Sequence variants of a minibinder against a putative oxidoreductase

The target, a putative oxidoreductase from Gammaproteobacteria (possibly one domain of it): MSDNIRVGLIGYGYASKTFHAPLIVGTPGLELAAVSSSDETKVKADWPSVAVVSEPKHLFNDPNIDLIVIPTPNDTHFPLAKAALEAGKHVVVDKPFTVTLSQARELDALARSLGRVLSVFHNRRWDSDFPDAERITGRWRSGGSGLL

The starting 66-residue minibinder: DNEDVIFIKQIVDIYERNPMAFPYIAIVLMHRYSSRRLNELYEALGGEKEYQDKFLVILNELRAMR

In silico complex, binder last:
């Protein structure tokens, strides 16, 4: 019966509060299980039953977390996504995917080799903008996405 | 099958309210269903054309991810 994907959300800033947390909670099949944040009170004000941990490593090391969502600053995407994938997690990363093409290729190869999903989230404020490198490479093509 | 059809209709309703949910919808659908099963559920919606048409939009976006 518990076919839900349990989600660990890194950080609780604007993107997490405005887009990711509500979307996760509102999507059947997903469960917002934990948030990594230095401000537990801010998270609990919105989601009283959600666990709050102090650092992302506690999400990566939790065997009950299946998917890690990374809406943090751009330069954190690669190291956090890599750590999450190496911990056996599926990953959603906020746009832009990575700072460099080399980083993107490394993450894609890693996700494929581990049979894990790696996806890029596009928020609505970019729908009307001219596409940049993220749109050219922004379609998710995970080697493990069909294996879920 | 009725449970899966009900679930797909919930997914369609969520997508229609907020297409930004698509990455999460994609993960859920690919986690629960094979491509073959997704096609079966599409056909099962044939009696509810509005839902079937809207689900096709989602399926096309899933196909484009590949």
């Amino acid at each position: 019966m518990s076919d839900n994907i349990r989600v660990g959300l890194i950080g609780y800033g604007y993107a997490s509060k405005t887009f990711h947390a509500p979307l996760i909670v509102g999507t059947p099949g997903l469960e917002l299980a934990a948030v990594s944040s230095s401000d537990e009170t801010k998270v609990k004000a919105d989601w009283p039953s959600v666990a709050v941990v102090s650092e992302p490593k506690h999400l990566f090391n939790d065997p009950n977390i299946d998917l890690i969502v990374i809406p943090t600053p751009n330069d954190t995407h690669f190291p956090l996504a890599k750590a999450a994938l190496e911990a056996g997690k599926h990953v959603v990363v906020d746009k832009p995917f990575t700072v460099t093409l080399s980083q993107a290729r490394e993450l894609d190869a890693l996700a494929r080799s581990l049979g894990r999903v790696l996806s890029v989230f596009h928020n609505r404020r970019w729908d009307s903008d001219f596409p940049d490198a993220e749109r050219i490479t922004g379609r998710w093509r995970s080697g493990g996405s069909g294996l879920l | 099958d009725n449970e899966d059809v009900i679930f797909i209709k919930q997914i369609v309703d969520i997508y229609e309210r907020n297409p930004m949910a698509f990455p999460y919808i994609a993960i859920v659908l690919m986690h629960r269903y094979s491509s073959r099963r997704l096609n079966e559920l599409y056909e099962a919606l044939g009696g509810e054309k509005e839902y079937q048409d809207k689900f096709l939009v989602i399926l096309n976006e899933l196909r484009a991810m590949r």

The site is largely hydrophobic. On the binder's first helix, F7, I11 and I14 gather around target P28. On its second, Y24 hydrogen-bonds to target H20 amid nonpolar side chains, I27 meets target L67 and W140, and H31 and R32 make polar contacts with target D3. All structures and binding changes here are computational predictions, unconfirmed by measurement.

Each variant is built on and compared with the baseline, the best design so far. Residues are the binder's unless marked as the target's.

Is the F7L, I11P, M65D variant predicted to bind more tightly than the starting design? No; modelled binding is weaker. Positions 7 and 11 lose target P28 as the pose shifts, while loop position 65 has no steady contact either way. Proline may distort the first helix, though its effect is not isolated.

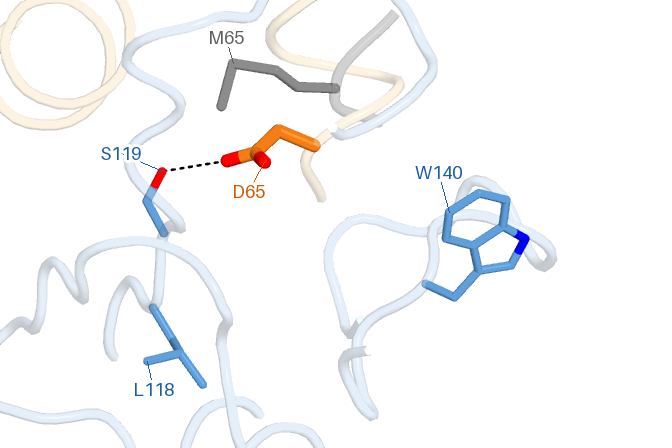
M65D is shown with target L118, S119 and W140, with the old side chain gray, the new one orange and target residues blue. The close-ups each come from a single predicted structure, whose polar contacts are dashed; the text follows the consensus of the predictions, so the two can differ.

Does M30Y give better predicted affinity than the baseline has? No, about equal affinity. Methionine at this second-helix position only grazes target W140 and L148, and tyrosine merely brushes that same tryptophan, so the ring seems to add little.

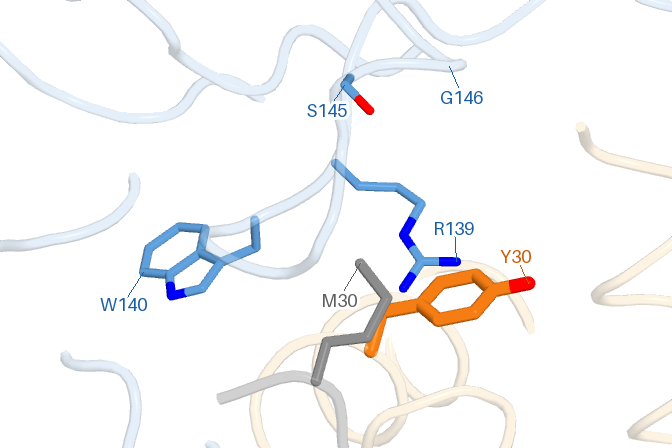
M30Y is shown with target R139, W140, S145 and G146.

Is R66M expected to make a poorer binder? No, an equivalent one. The terminal arginine skims target G146, whereas methionine rests against target L147. S35 gains hydrogen bonds to the nearby target backbone, but H31 loses its bonds to target D3, perhaps cancelling the gain.

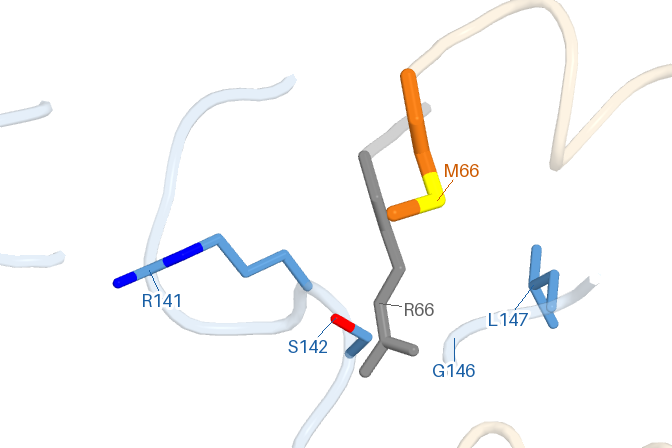
R66M is shown with target R141, G146 and L147.

Would I27V disrupt binding? No, it enhances predicted binding and becomes the baseline. This second-helix residue keeps target L67 and trades target W140 for target H90 and V117. The pose shifts, with P23 reaching target V120 and H31 hydrogen-bonding to target H90 instead of target D3. Valine, one carbon smaller, may let the helix settle better into this hydrophobic patch.

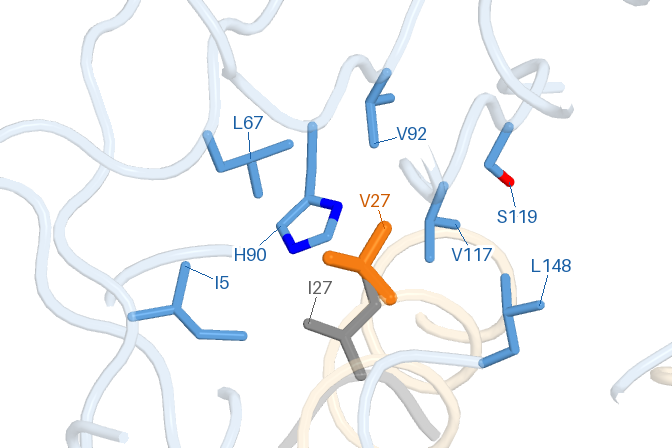
I27V is shown with target L67, H90, V92 and V117.

Does R63K bind more tightly or more loosely in the model? Neither; it binds about as well. On the fourth helix, arginine lies against target R139 and W140, while lysine makes no lasting contact. The lost packing may be offset by relief of repulsion from target R139.

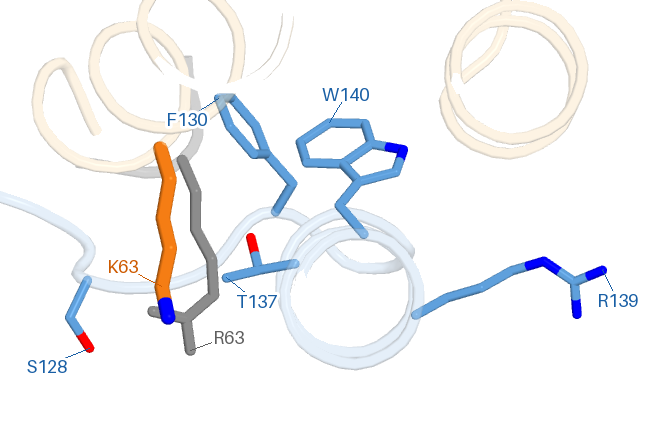
R63K is shown with target T137, R139 and W140.

Is the A21L, L56F variant computed to bind more tightly? No; binding is weaker. On the second helix, L21 presses on target L23, which alanine only grazed, but the pose shifts and Y24 loses target L67. Position 56 has no steady contact before or after. Added bulk at either position could be unseating the binder.

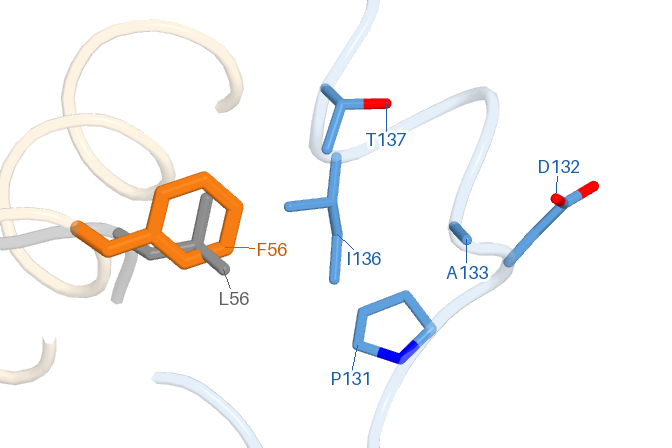
L56F is shown with target P131, D132 and I136.

Do F7L, H31Q and L62I improve predicted affinity? No, it is poorer. Q31 preserves histidine's hydrogen bond to target H90, and position 62 stays out of steady contact. L7 keeps target P28 but loses target G29, and I11 leaves target P28, so reduced first-helix packing is a plausible cause.

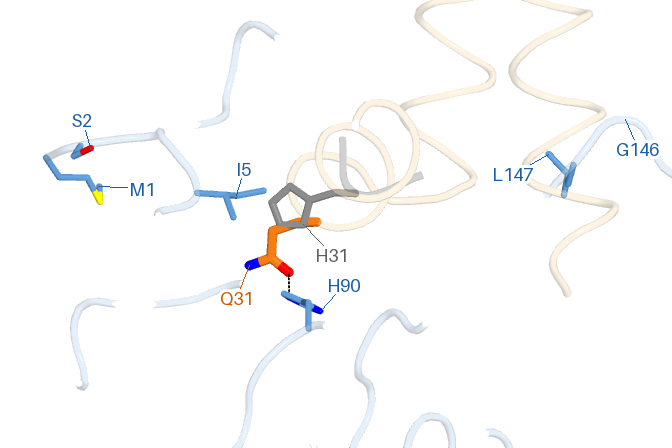
H31Q is shown with target I5 and H90.

Is the F7H, I14P, P23A variant a poorer binder in the model? Yes, a poorer binder. A23 retains target F121 and gains a backbone hydrogen bond to target S119, but loses target V120. Positions 11 and 14 let go of target P28, which H7 scarcely reaches. A more polar ring and a helix-breaking proline probably suit this nonpolar contact badly.

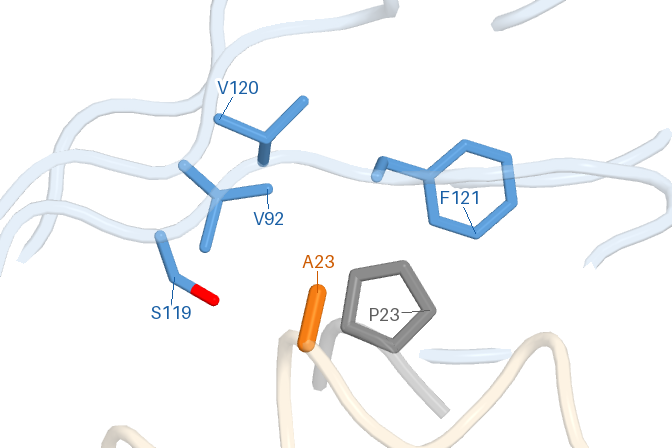
P23A is shown with target S119, V120 and F121.

Would D1S, E61K and R66Q together disrupt binding? No, they enhance predicted binding, and all join the baseline. None of the new residues has a steady contact, but the pose shifts and the P23 backbone hydrogen-bonds to target S119. Removing R66 from near target R112 and R141 could ease repulsion, yet R66M was neutral in an earlier pose, so the cause remains uncertain.

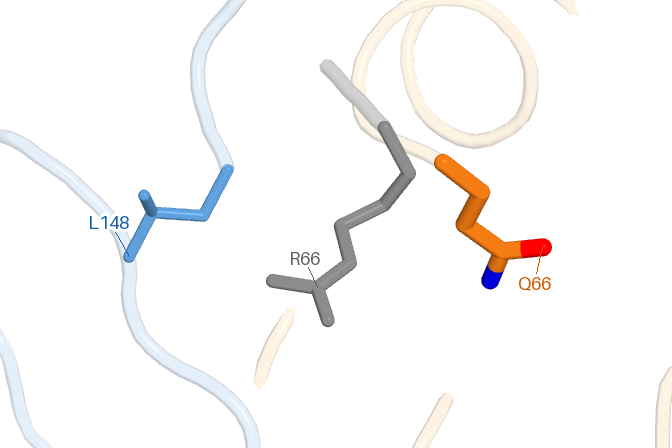
R66Q is shown with target L148, with the old binder laid onto the new pose.

Is I25V expected to tighten or loosen binding? Neither; it binds about as well. Isoleucine on the second helix only brushes target T27, so little is lost when valine falls short of it.

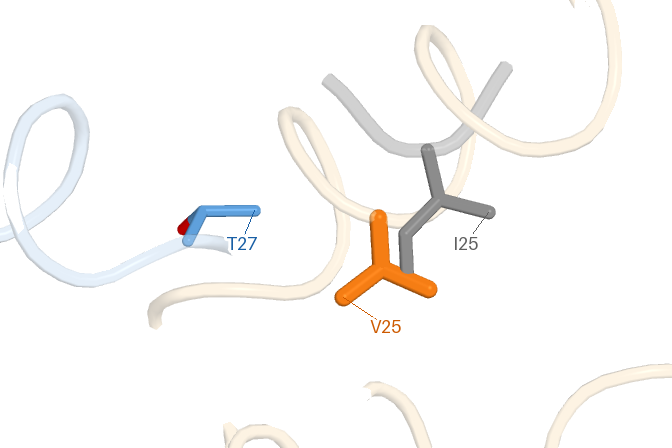
I25V is shown with target T27.

Is the I14A, H31T variant predicted to bind more tightly? Yes, it binds more tightly, and both mutations are carried forward. A14 still touches target P28. T31 keeps target I5 and rests against target H90 in place of hydrogen-bonding to it. Q10, N18 and F22 gain contacts with target P28, L23 and E134, respectively. Smaller side chains may allow a closer fit, though neither mutation can be credited alone.

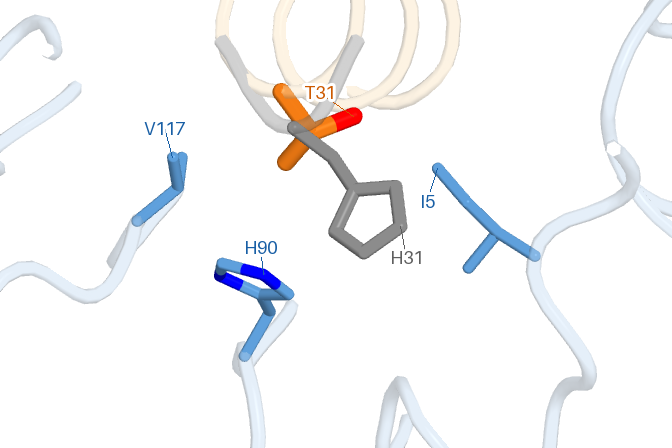
H31T is shown with target I5, H90 and V117.

Do F22N, A26L and R32A give better computed affinity? No, poorer affinity. Along the second helix, position 22 loses target E134, L26 only skims target I136 where alanine sat snugly, and A32 meets target M1. Q10 and I11 also leave target P28. Leucine may be too large at 26, but it is not tested alone.

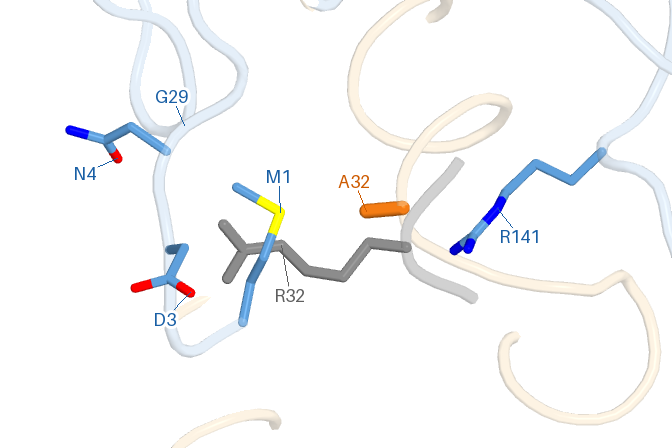
R32A is shown with target M1, D3, N4 and G29.

Is the A21W, R36L, M65Q variant expected to be a poorer binder? Yes, a far poorer one. W21 leans on target L23 and G26, but L36 loses arginine's hydrogen bond to the target G143 backbone, and Q65 gives up methionine's contacts with target E134, R135 and I136. F22 and M30 also leave that stretch, suggesting that this flank of the interface loosens.

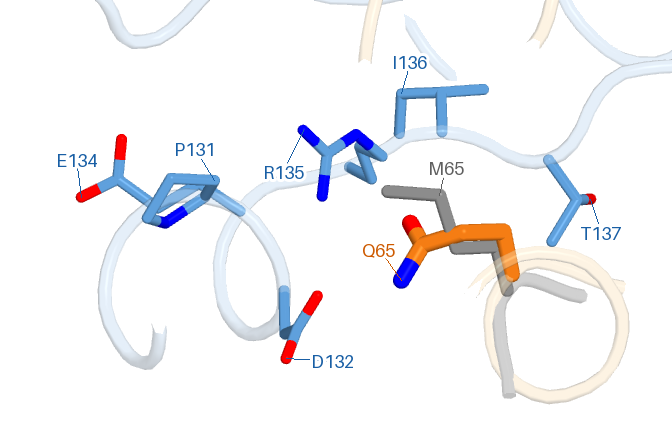
M65Q is shown with target E134, R135 and I136.

Does the M20D, A21K, M65N variant bind more tightly or more loosely in the model? Neither; it binds about as well. Position 20 trades target F19, F121 and N123 for target L23. K21 hydrogen-bonds to the target G26 backbone, while N65 stays against target E134 and forms a backbone-to-backbone hydrogen bond with target I136. These bonds may compensate for lost hydrophobic packing.

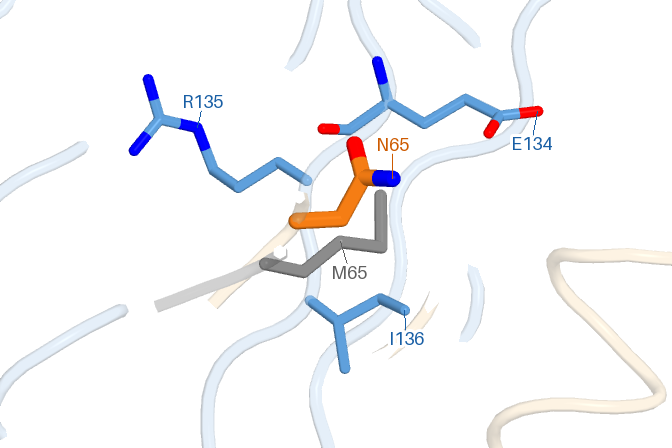
M65N is shown with target E134, R135 and I136.

Is I25N predicted to bind more tightly than the baseline? No; binding is weaker. Both residues only graze target T27, so direct contact does not explain it. Elsewhere, P23 loses its bond to target S119 and L62 leaves target W140. Since valine is tolerated, a nonpolar side chain here may support the binder's own fold.

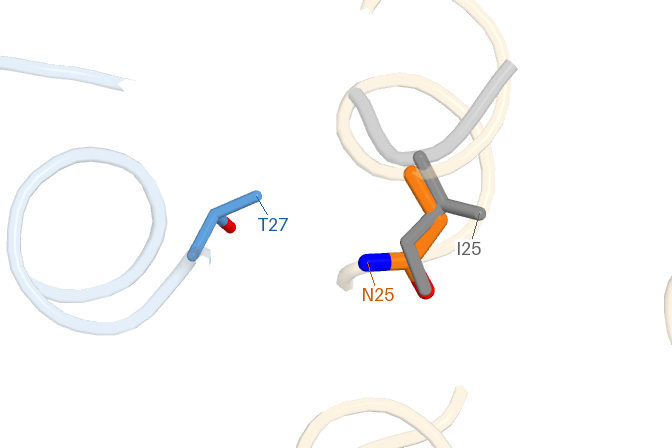
I25N is shown with target T27.

Do A21H, F22K and V27Q give better modelled affinity? No, far poorer affinity. H21 lies against target L23 and T27, K22 swaps target E134 for a salt bridge with target D132, and Q27 hydrogen-bonds to target V117 and S119. Meanwhile P23 loses its bond to target S119, and M20 leaves target F121. Placing polar glutamine in valine's hydrophobic patch may cost more than the new bonds repay, though the other mutations could contribute.

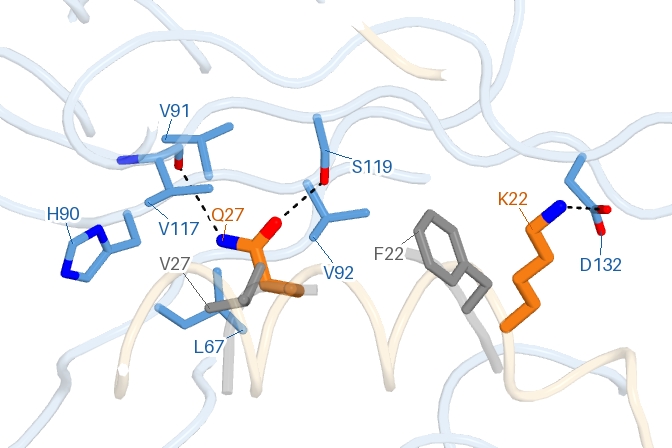
V27Q and F22K are shown with target L67, V92, V117, S119 and D132.

Is the E16D, N18Q, S35K variant computed to be a poorer binder? No, an equivalent one. Position 16 remains out of contact, and Q18 keeps target L23. On the third helix, K35 stretches across target W140, G144, G146 and L148, well beyond serine's reach, but F22, R36 and M65 lose contacts, possibly balancing the gain.

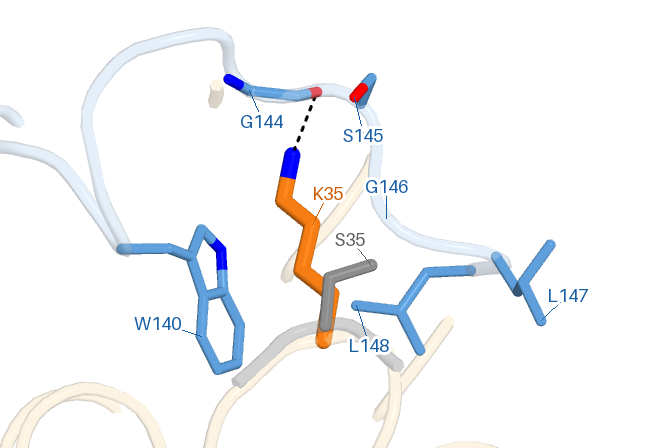
S35K is shown with target W140, G144, G146 and L148.

Would S34A with K61N disrupt binding? No, predicted binding looks undisturbed. Loop position 34 has little contact to lose, and N61 exchanges lysine's salt bridge with target E134 for contact with target W126. As the pose shifts, L59 and R63 replace M30 against target W140. The salt bridge appears dispensable here.

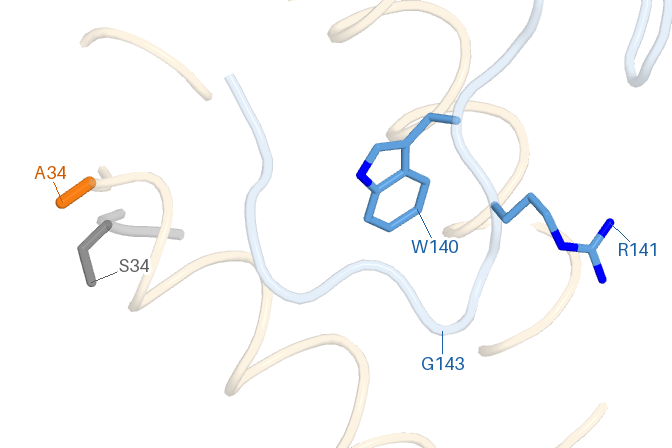
S34A is shown with target W140, R141 and G143.

Is R36E expected to bind more tightly or more loosely? Neither; it binds about as well. Glutamate loses arginine's hydrogen bond and contact with target G143, which suggests that this third-helix contact contributes little.

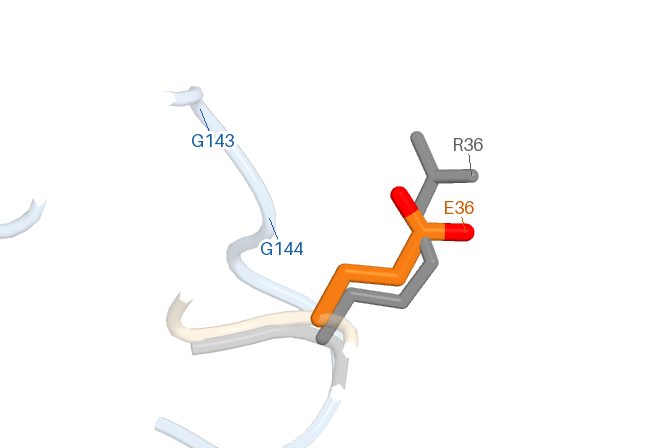
R36E is shown with target G143 and G144.

The best design of the series carries D1S, I14A, I27V, H31T, E61K and R66Q. It is predicted to bind far better than the start, with a confidently modelled interface.

Its sequence: SNEDVIFIKQIVDAYERNPMAFPYIAVVLMTRYSSRRLNELYEALGGEKEYQDKFLVILNKLRAMQ

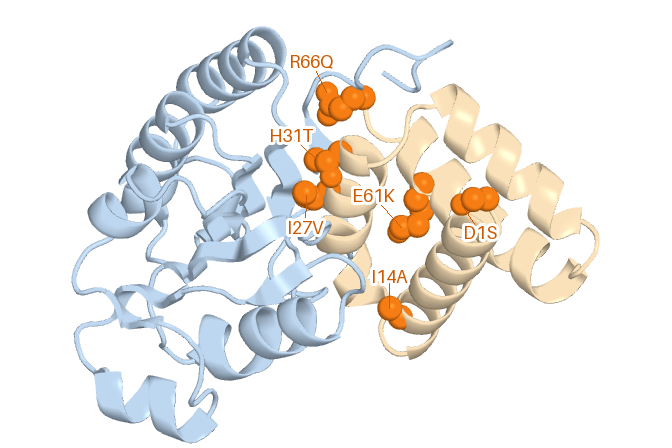
The final complex shows the target in pale blue and the binder in pale orange, with side chains that differ from the start as orange spheres.

The predictions favor a closely fitted, mostly hydrophobic second helix. Aromatic Y24 sits among target L23, I24, L30, V69, V92 and F121 while hydrogen-bonding to target H20, and P23 meets target S119 and F121. Position 27 favors a compact nonpolar residue against target L67 and V117: valine outranks isoleucine, and the variant with glutamine fares far worse. Small residues also appear to suit position 26, against target I136, and position 31, against target I5 and H90, although that evidence comes from combined mutations.

On the flanks, the predictions favor nonpolar F7, I11 and A14 around target P28, a nonpolar residue at 25, and continued contact with target E134 to I136, which position 65 can supply as methionine or asparagine. The positive charges at 36 and 61 look replaceable. The predictions disfavor variants with proline in the first helix, a replacement for F7, or leucine or a ring at 21, though each was tried only alongside other mutations. Extra hydrogen bonds and salt bridges do not reliably improve predicted binding, especially when they put polar groups into the hydrophobic center.